Side-chain replacements in a nanobody against a bacterial methyltransferase DNA-binding domain

The target is a bacterial protein annotated as containing the DNA-binding domain of a methylated-DNA-[protein]-cysteine S-methyltransferase. The binder is a nanobody of 126 residues.

Target sequence: MQPFTRAVIEQIKSIPPGKVMTYGGVAAAAGSPRAARQVVRILHSMSAKYELPWHRVVNAKGEIALHDDESRFLQQSLLEDEGVEIGIGGRIDLAVYGI

Starting nanobody: QVQLVESGGGPVEAGGSLRLSCAASGRIFSEGNVAWFRQAPGKEREFLSVLGWTGRIKSIADSVKGRFTMSRDPAKITVYLQMNGLKPEDTAVYYCAAHLPPIHVNYEDESEYPDWGQGTQVTVSS

Predicted complex (target, then binder):
């Protein structure tokens, strides 16, 4: 496993319930601040295998960015179960919930 | 360790109907999308349709629209492809495939599906 991929996995695993990170924030914490696209790819390919809390990662606007409507609904439901307040259109207040 | 097992293939006369089954593992059935593809001899694999875990058909190929539909049975943990009005050009190996969240990619692209069954042959005679 590439060192960046391992760092991303570890960073995502560390996001506590009720908090979120952005794709770019994960990339920066994993050592490559311009690699947000790679974080998206890692989440797509590895979330099931490593049981990642993929639902705790959102875009820079605090939005649930998934195009798949049932995946968006599942992510919203999982975050709400953890106490995250989500506005219309899936927008999360990153000042309150972001890390 | 995802297991997808297709069944229900076989010979059928043109104009006939056939229902294929895809037995899916628990997380795929409860959280994932299940798609059907087919591959005729000498052709590339072709997307047919995809069903979400809530029972919603999320996409269907124009080539089978109006003739094929998908459904699911929670009691049997099974996803179905209902094929009506079958034609000889529907002769192919039919595959179920699956992916799990997070899903935000093109449903019709076979490279987006990490999990595949072994396939079931459908042969439509004229």
């Amino acid at each position: 496993m590439q060192p960046f991929t391992r760092a991303v996995i570890e960073q995502i695993k560390s996001i506590p319930p009720g908090k979120v990170m952005t794709y770019g924030g994960v990339a920066a914490a994993a050592g490559s601040p311009r690699a947000a696209r790679q974080v998206v790819r890692i989440l797509h390919s590895m979330s099931a295998k490593y049981e990642l809390p993929w639902h705790r990662v959102v875009n820079a606007k605090g939005e649930i960015a998934l195009h798949d409507d049932e995946s968006r609904f599942l992510q919203q439901s999982l975050l709400e179960d953890e106490g995250v307040e989500i506005g219309i259109g899936g927008r999360i207040d990153l000042a309150v919930y972001g890390i | 360790q995802v297991q997808l097992v297709e069944s229900g293939g076989g010979p059928v006369e043109a104009g006939g109907s056939l229902r294929l089954s895809c037995a899916a593992s628990g997380r795929i059935f409860s959280e994932g999308n299940v798609a059907w593809f087919r591959q005729a001899p000498g052709k590339e694999r072709e997307f047919l349709s995809v069903l979400g875990w809530t029972g919603r058909i999320k996409s269907i190929a124009d080539s089978v629209k109006g003739r094929f539909t998908m459904s699911r049975d929670p009691a049997k943990i099974t996803v179905y492809l209902q094929m009506n009005g079958l034609k000889p050009e529907d002769t192919a190996v039919y595959y179920c495939a699956a992916h799990l969240p997070p899903i935000h990619v093109n449903y019709e692209d076979e490279s987006e599906y990490p999990d595949w069954g072994q396939g079931t042959q459908v042969t439509v005679s004229s």

Residues are numbered sequentially along each chain, without an antibody numbering scheme. The site spans the target's helical H44, the loop residue W54, and a stretch from L66 to L74 that includes the acidic D68, D69 and E70. In the starting design, the binder's CDR2 loop faces the acidic residues, CDR3 reaches from H44 to D68, and CDR1 touches L74.

All structures and effects described here are computed, and none has been confirmed by experiment. Each variant carries one replacement in the binder and is compared with the reference, the best design up to that point.

The T54P variant is predicted to lose affinity. In the reference, the binder's T54 in CDR2 packs against the target's E70 and hydrogen-bonds to it through both backbone and side chain. Proline has neither a backbone NH nor a hydroxyl, so it probably cannot hold the carboxylate in the same way. The variant has no reliable placement on the target and is dropped.

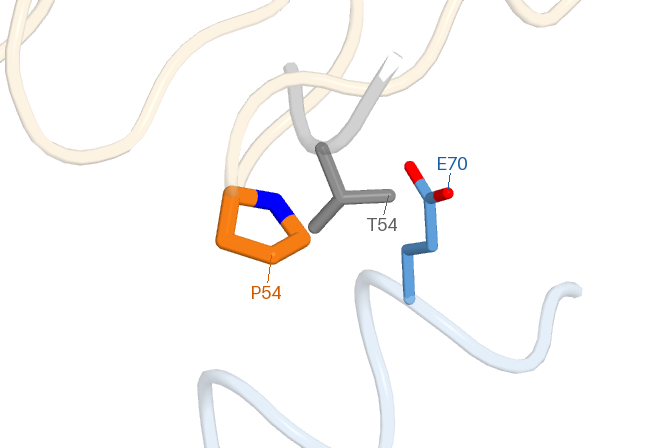
T54P beside the target's E70, with the old side chain in gray, the new one in orange and target residues in blue. Only one of the repeated predictions is pictured each time, with dashes for its possible hydrogen bonds; the description keeps to bonds found in a majority of the models.

With P102Q, predicted binding goes up. The binder's P102 in CDR3 lies against the target's L43, H44, W54 and L66, with a backbone hydrogen bond to H44. Glutamine concentrates on H44, packing against it and forming a side-chain hydrogen bond.

The pose also shifts. The binder's V2 now meets the target's A48, and its R27 bonds to the target backbone at S47 and E51. The binder's K58, P101 and I103 give up their contacts with the target's D69, L74 and D68, respectively. The gain may therefore owe as much to the new pose as to the amide itself. P102Q enters the reference.

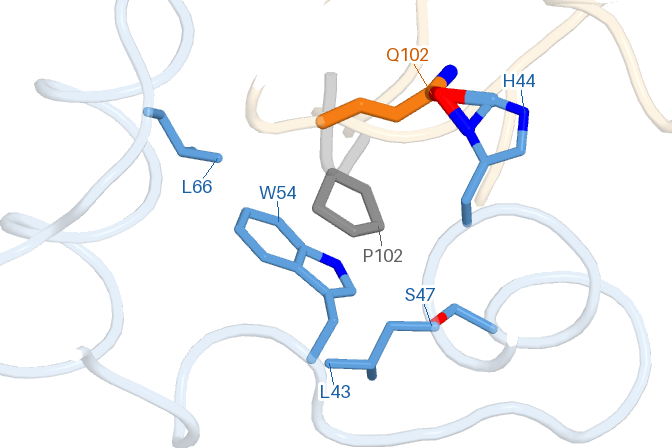
P102Q with the target's L43, H44, S47, W54 and L66.

K58G makes the binder bind much worse in the prediction. The lysine, in CDR2, forms salt bridges with the target's D68 and E70, whereas the glycine variant finds no dependable pose. Glycine removes both the charge and the reach of the side chain, which suggests that the acidic patch needs a positive partner here.

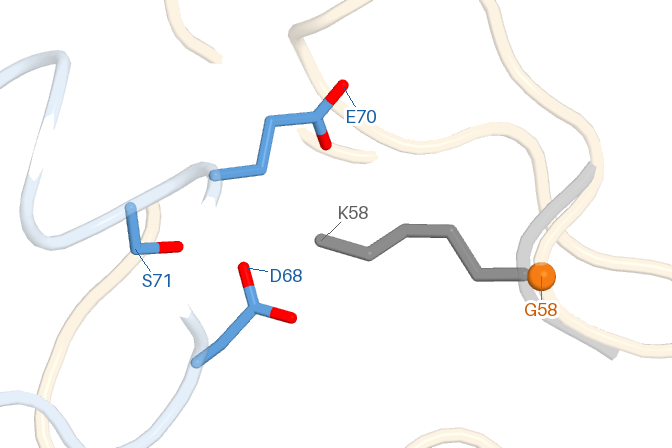
K58G laid onto the reference pose, near the target's D68, E70 and S71.

The R56H variant is expected to lose much of its affinity. The binder's R56, also in CDR2, only grazes the target's E70 in the current reference, yet with histidine the complex cannot be modelled with confidence. So light a contact does not explain the loss. One possibility is that arginine contributes attraction to the acidic patch at a distance, which a mostly neutral histidine would not.

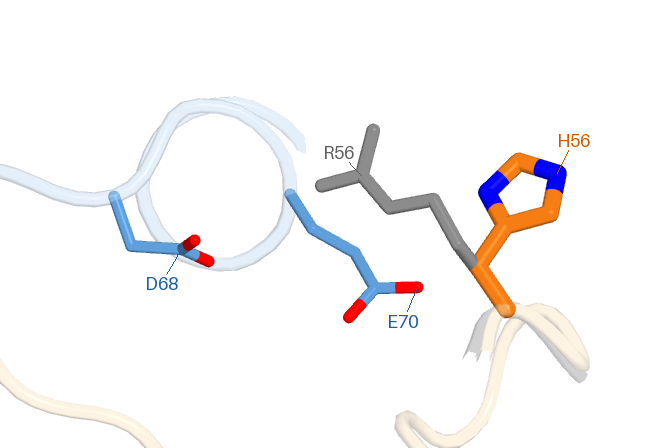
R56H superimposed on the reference pose, with the target's D68 and E70.

The computed effect of D115Q is about neutral. The binder's D115 in CDR3 just brushes the target's A48, and glutamine packs against it. This peripheral contact with a methyl group apparently adds little, and the reference keeps its aspartate.

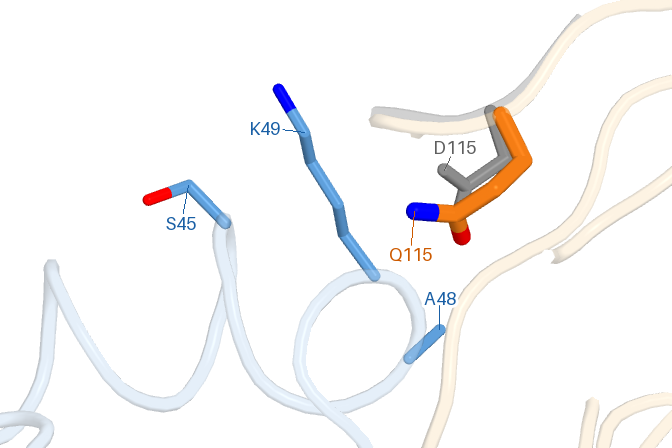
D115Q beside the target's S45, A48 and K49.

T54L is predicted to make the nanobody a far looser binder. Threonine's hydrogen bonds and packing with the target's E70 give way to a complex with no settled pose. Leucine retains the backbone NH, but it puts a larger, nonpolar side chain next to a carboxylate, so the missing hydroxyl and the extra bulk are both plausible causes.

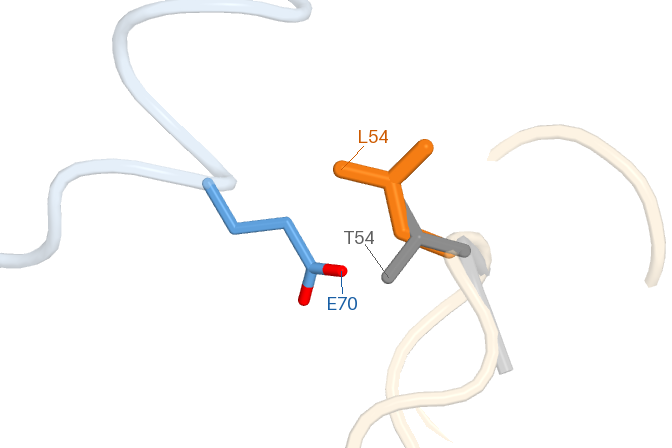
T54L next to the target's E70.

The Y107R variant shows a large loss of predicted affinity. The binder's Y107 in CDR3 makes only marginal contact with the target's D68. Arginine could in principle pair with that aspartate, but the variant yields no trustworthy pose. The contacts leave this unexplained, although the aromatic ring may help to shape the loop.

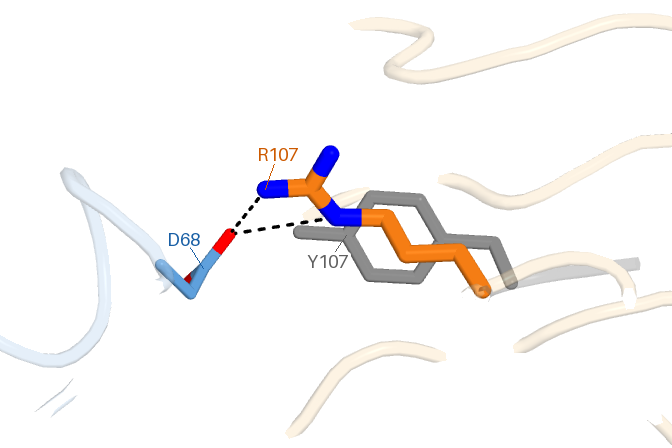
Y107R near the target's D68.

With T54S, predicted binding rises sharply. Serine keeps the backbone hydrogen bond, the side-chain hydrogen bond and the packing that threonine makes with the target's E70. In addition, the binder's neighboring W53 gains a hydrogen bond to the backbone of E70. Removing the methyl group while keeping the hydroxyl probably lets CDR2 settle more closely around this glutamate. The reference becomes P102Q+T54S.

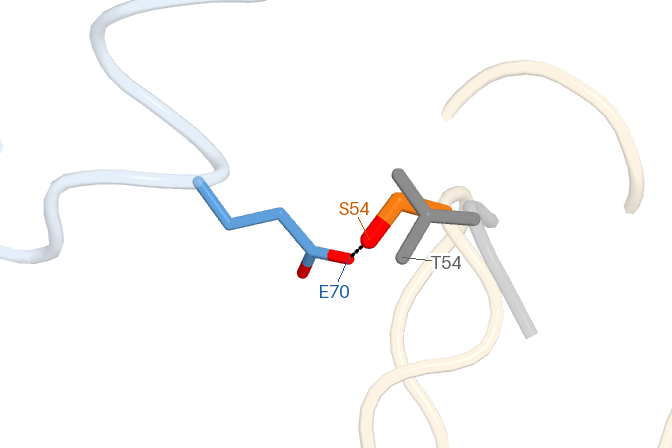
T54S with the target's E70.

S54G makes modelled binding much worse. The serine bonds to the target's E70 and packs against it, while the glycine variant cannot be placed reliably. Glycine lacks the hydroxyl and also makes the backbone more flexible. Together with the proline, leucine and threonine results, this suggests that the position needs a hydroxyl on a side chain with little bulk.

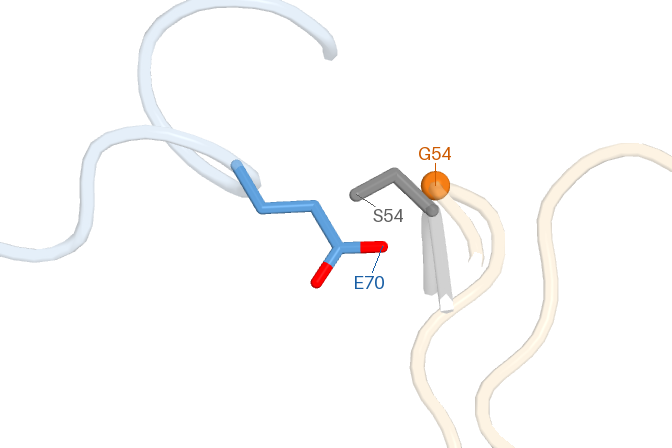
S54G beside the target's E70.

The L100A variant is expected to give up much of its affinity. The binder's L100 in CDR3 packs against the target's S47 and A48, whereas alanine scarcely reaches S47. The binder's R27 also loses its bond to the S47 backbone. New contacts do appear: the binder's I28 and E31 pack against the target's A48 and W54, respectively, and its I103 forms a backbone hydrogen bond with the target's H67. These apparently do not compensate for the surface that leucine covers.

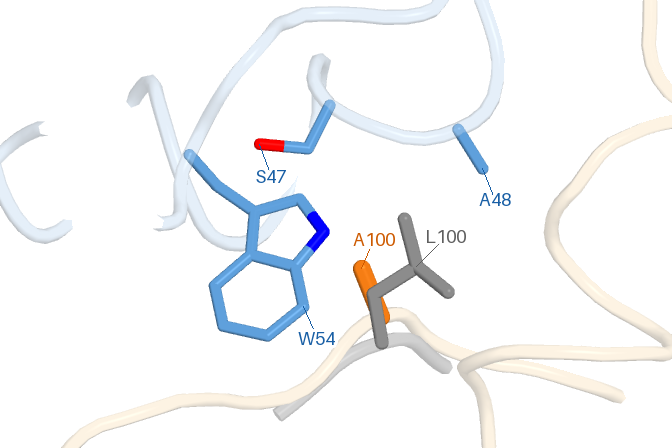
L100A with the target's S47, A48 and W54.

The computed effect of G52D is strongly unfavorable. The binder's G52 in CDR2 lies at the limit of contact with the target's E70, and the aspartate variant has no dependable pose. Aspartate adds both bulk and negative charge close to a glutamate, so crowding, repulsion or both may be responsible.

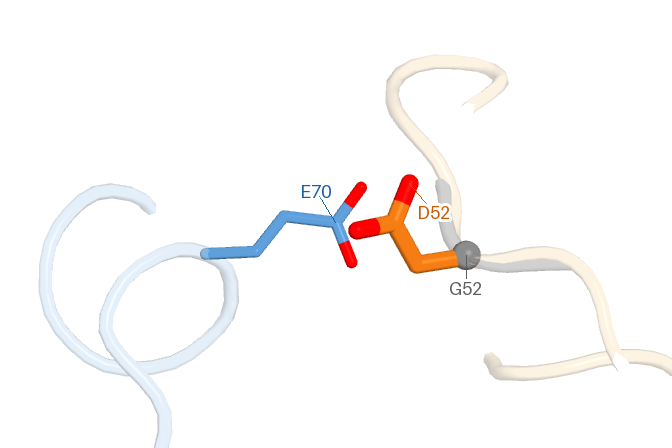
G52D laid onto the reference pose, near the target's E70.

Q102R is predicted to leave the binder far looser than the reference. Glutamine packs against the target's H44 and hydrogen-bonds to it, but with arginine no convincing complex emerges. A longer, positively charged side chain may fit poorly in the space occupied by the neutral amide.

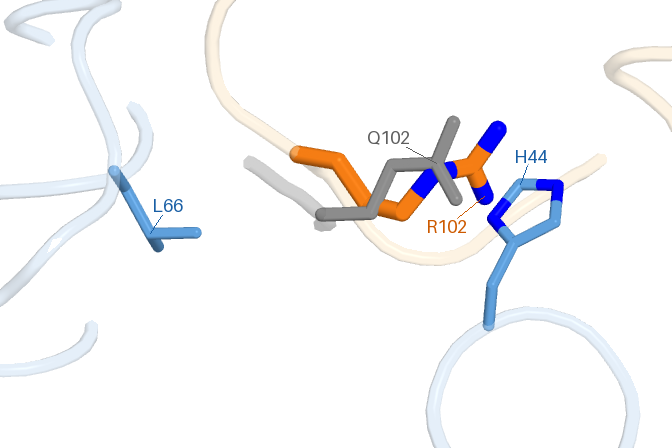
Q102R superimposed on the reference pose, with the target's H44 and L66.

The L100K variant loses much of its predicted affinity. Leucine's packing against the target's S47 and A48 is replaced by an uncertain pose. Lysine has ample length, but it brings a charge to a largely nonpolar patch. Taken with the alanine result, this points to a need for a hydrophobic side chain of substantial size.

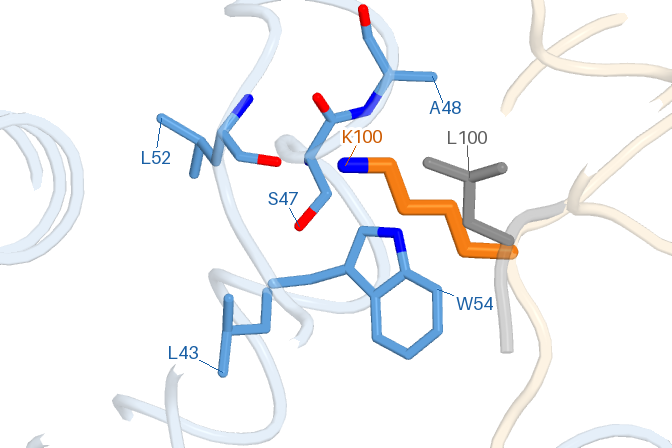
L100K placed on the reference pose, among the target's L43, S47, A48, L52 and W54.

With H99F, predicted binding increases. Both histidine and phenylalanine at this CDR3 position pack against the target's H44, and the binder's R27 loses its hydrogen bond to the target backbone at S47. The contacts alone thus do not account for the gain. The slightly larger, nonpolar ring may pack better against the imidazole and cost less to bury. The reference becomes P102Q+T54S+H99F.

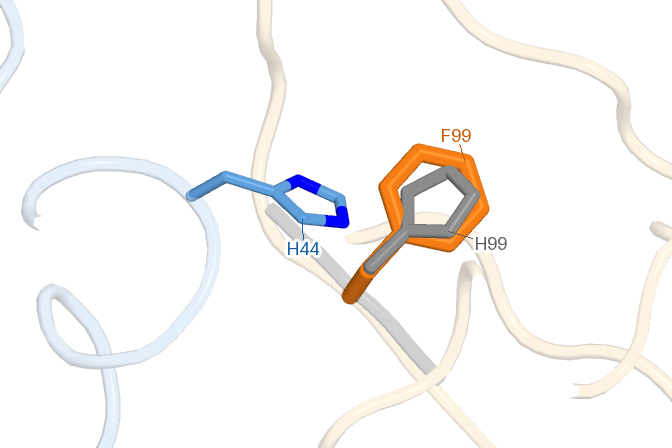
H99F against the target's H44.

E112H makes the binder bind worse in the prediction. The binder's E112 in CDR3 hydrogen-bonds to the target's H44 through its backbone. Histidine keeps this bond and adds packing against H44, so the contacts offer no reason for the decline. The glutamate's charge may matter to the loop or its surroundings.

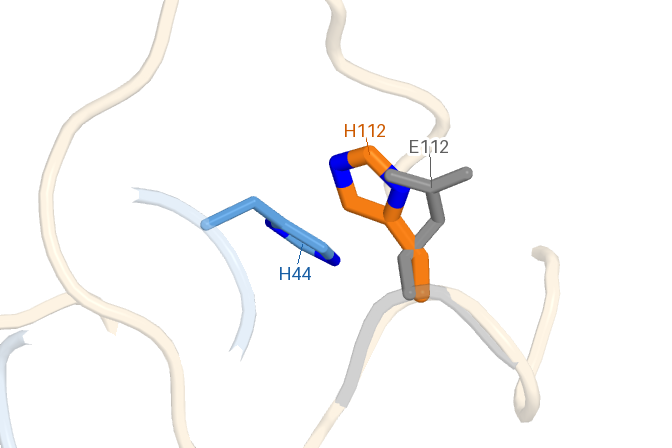
E112H beside the target's H44.

The Q102E variant is expected to lose a large part of its affinity. Glutamate preserves glutamine's hydrogen bond and packing with the target's H44 and even adds a salt bridge with the target's R41. The cost of partly burying a carboxylate may outweigh that pairing. Since arginine also fares badly here, the position seems to prefer a neutral polar side chain to a charge of either sign.

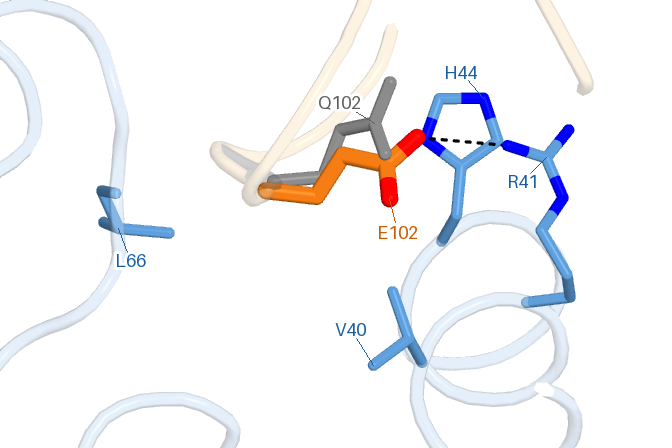
Q102E with the target's V40, R41, H44 and L66.

The computed effect of E31Y is highly unfavorable. In the reference, the binder's E31 in CDR1 hydrogen-bonds to the target's W54 and packs against its L74. The tyrosine variant has no reliable pose. A carboxylate is a good acceptor for the indole NH, and a bulky phenol probably cannot reproduce that geometry in the same space.

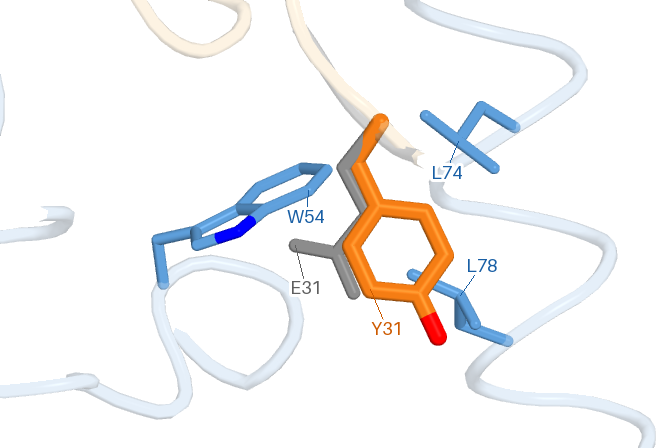
E31Y near the target's W54, L74 and L78.

K58R is predicted to make the nanobody a much looser binder. Lysine forms salt bridges with the target's D68 and E70 and packs against E70. Arginine retains these contacts and also pairs with the target's D69, so the contacts do not explain the loss. With the glycine result, this suggests that the site favors lysine's particular size and shape as well as its charge.

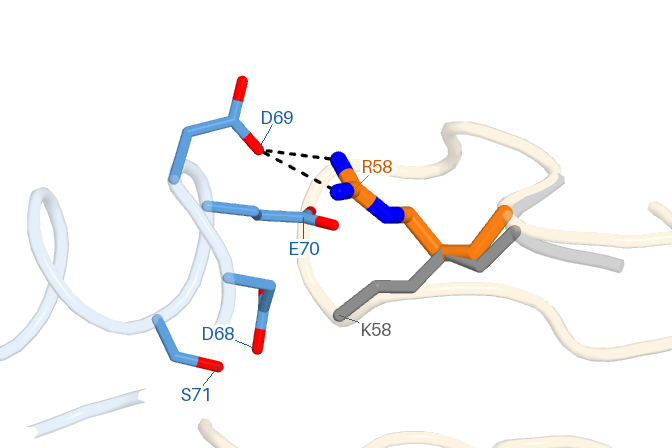
K58R with the target's D68, D69, E70 and S71.

The best design overall is T54S+H99F+P102Q. Its predicted binding is far better than that of the starting nanobody, and its interface is modelled with confidence.

Final nanobody: QVQLVESGGGPVEAGGSLRLSCAASGRIFSEGNVAWFRQAPGKEREFLSVLGWSGRIKSIADSVKGRFTMSRDPAKITVYLQMNGLKPEDTAVYYCAAFLPQIHVNYEDESEYPDWGQGTQVTVSS

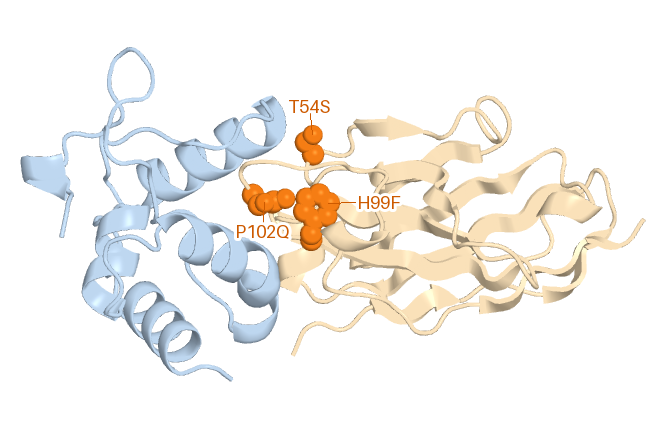
The whole final complex, with the target in pale blue, the binder in pale orange and the side chains that differ from the start as orange spheres.

The predictions favor a binder that holds the target at both E70 and H44. At the acidic patch around E70, they favor serine at binder position 54, with its small size and hydroxyl, and lysine at 58 to bridge the target's D68 and E70. The binder's W53 lies alongside, against the target's E70, F73 and L74, though it is not varied here. Around the target's H44, the preferred binder residues are a nonpolar phenylalanine at 99 and a neutral, hydrogen-bonding glutamine at 102. Leucine at binder position 100 covers the target's S47 and A48, and glutamate at 31 bonds to the target's W54.

In the binder, the predictions disfavor a charge at 102, a short or charged side chain at 100, loss of the hydroxyl at 54, aspartate at 52 and tyrosine at 31. They also favor keeping the binder's R56, Y107 and E112, despite modest contacts, while position 115 tolerates glutamine. An additional salt bridge is not enough to justify a replacement, as both Q102E and K58R gain one and are predicted to bind much worse.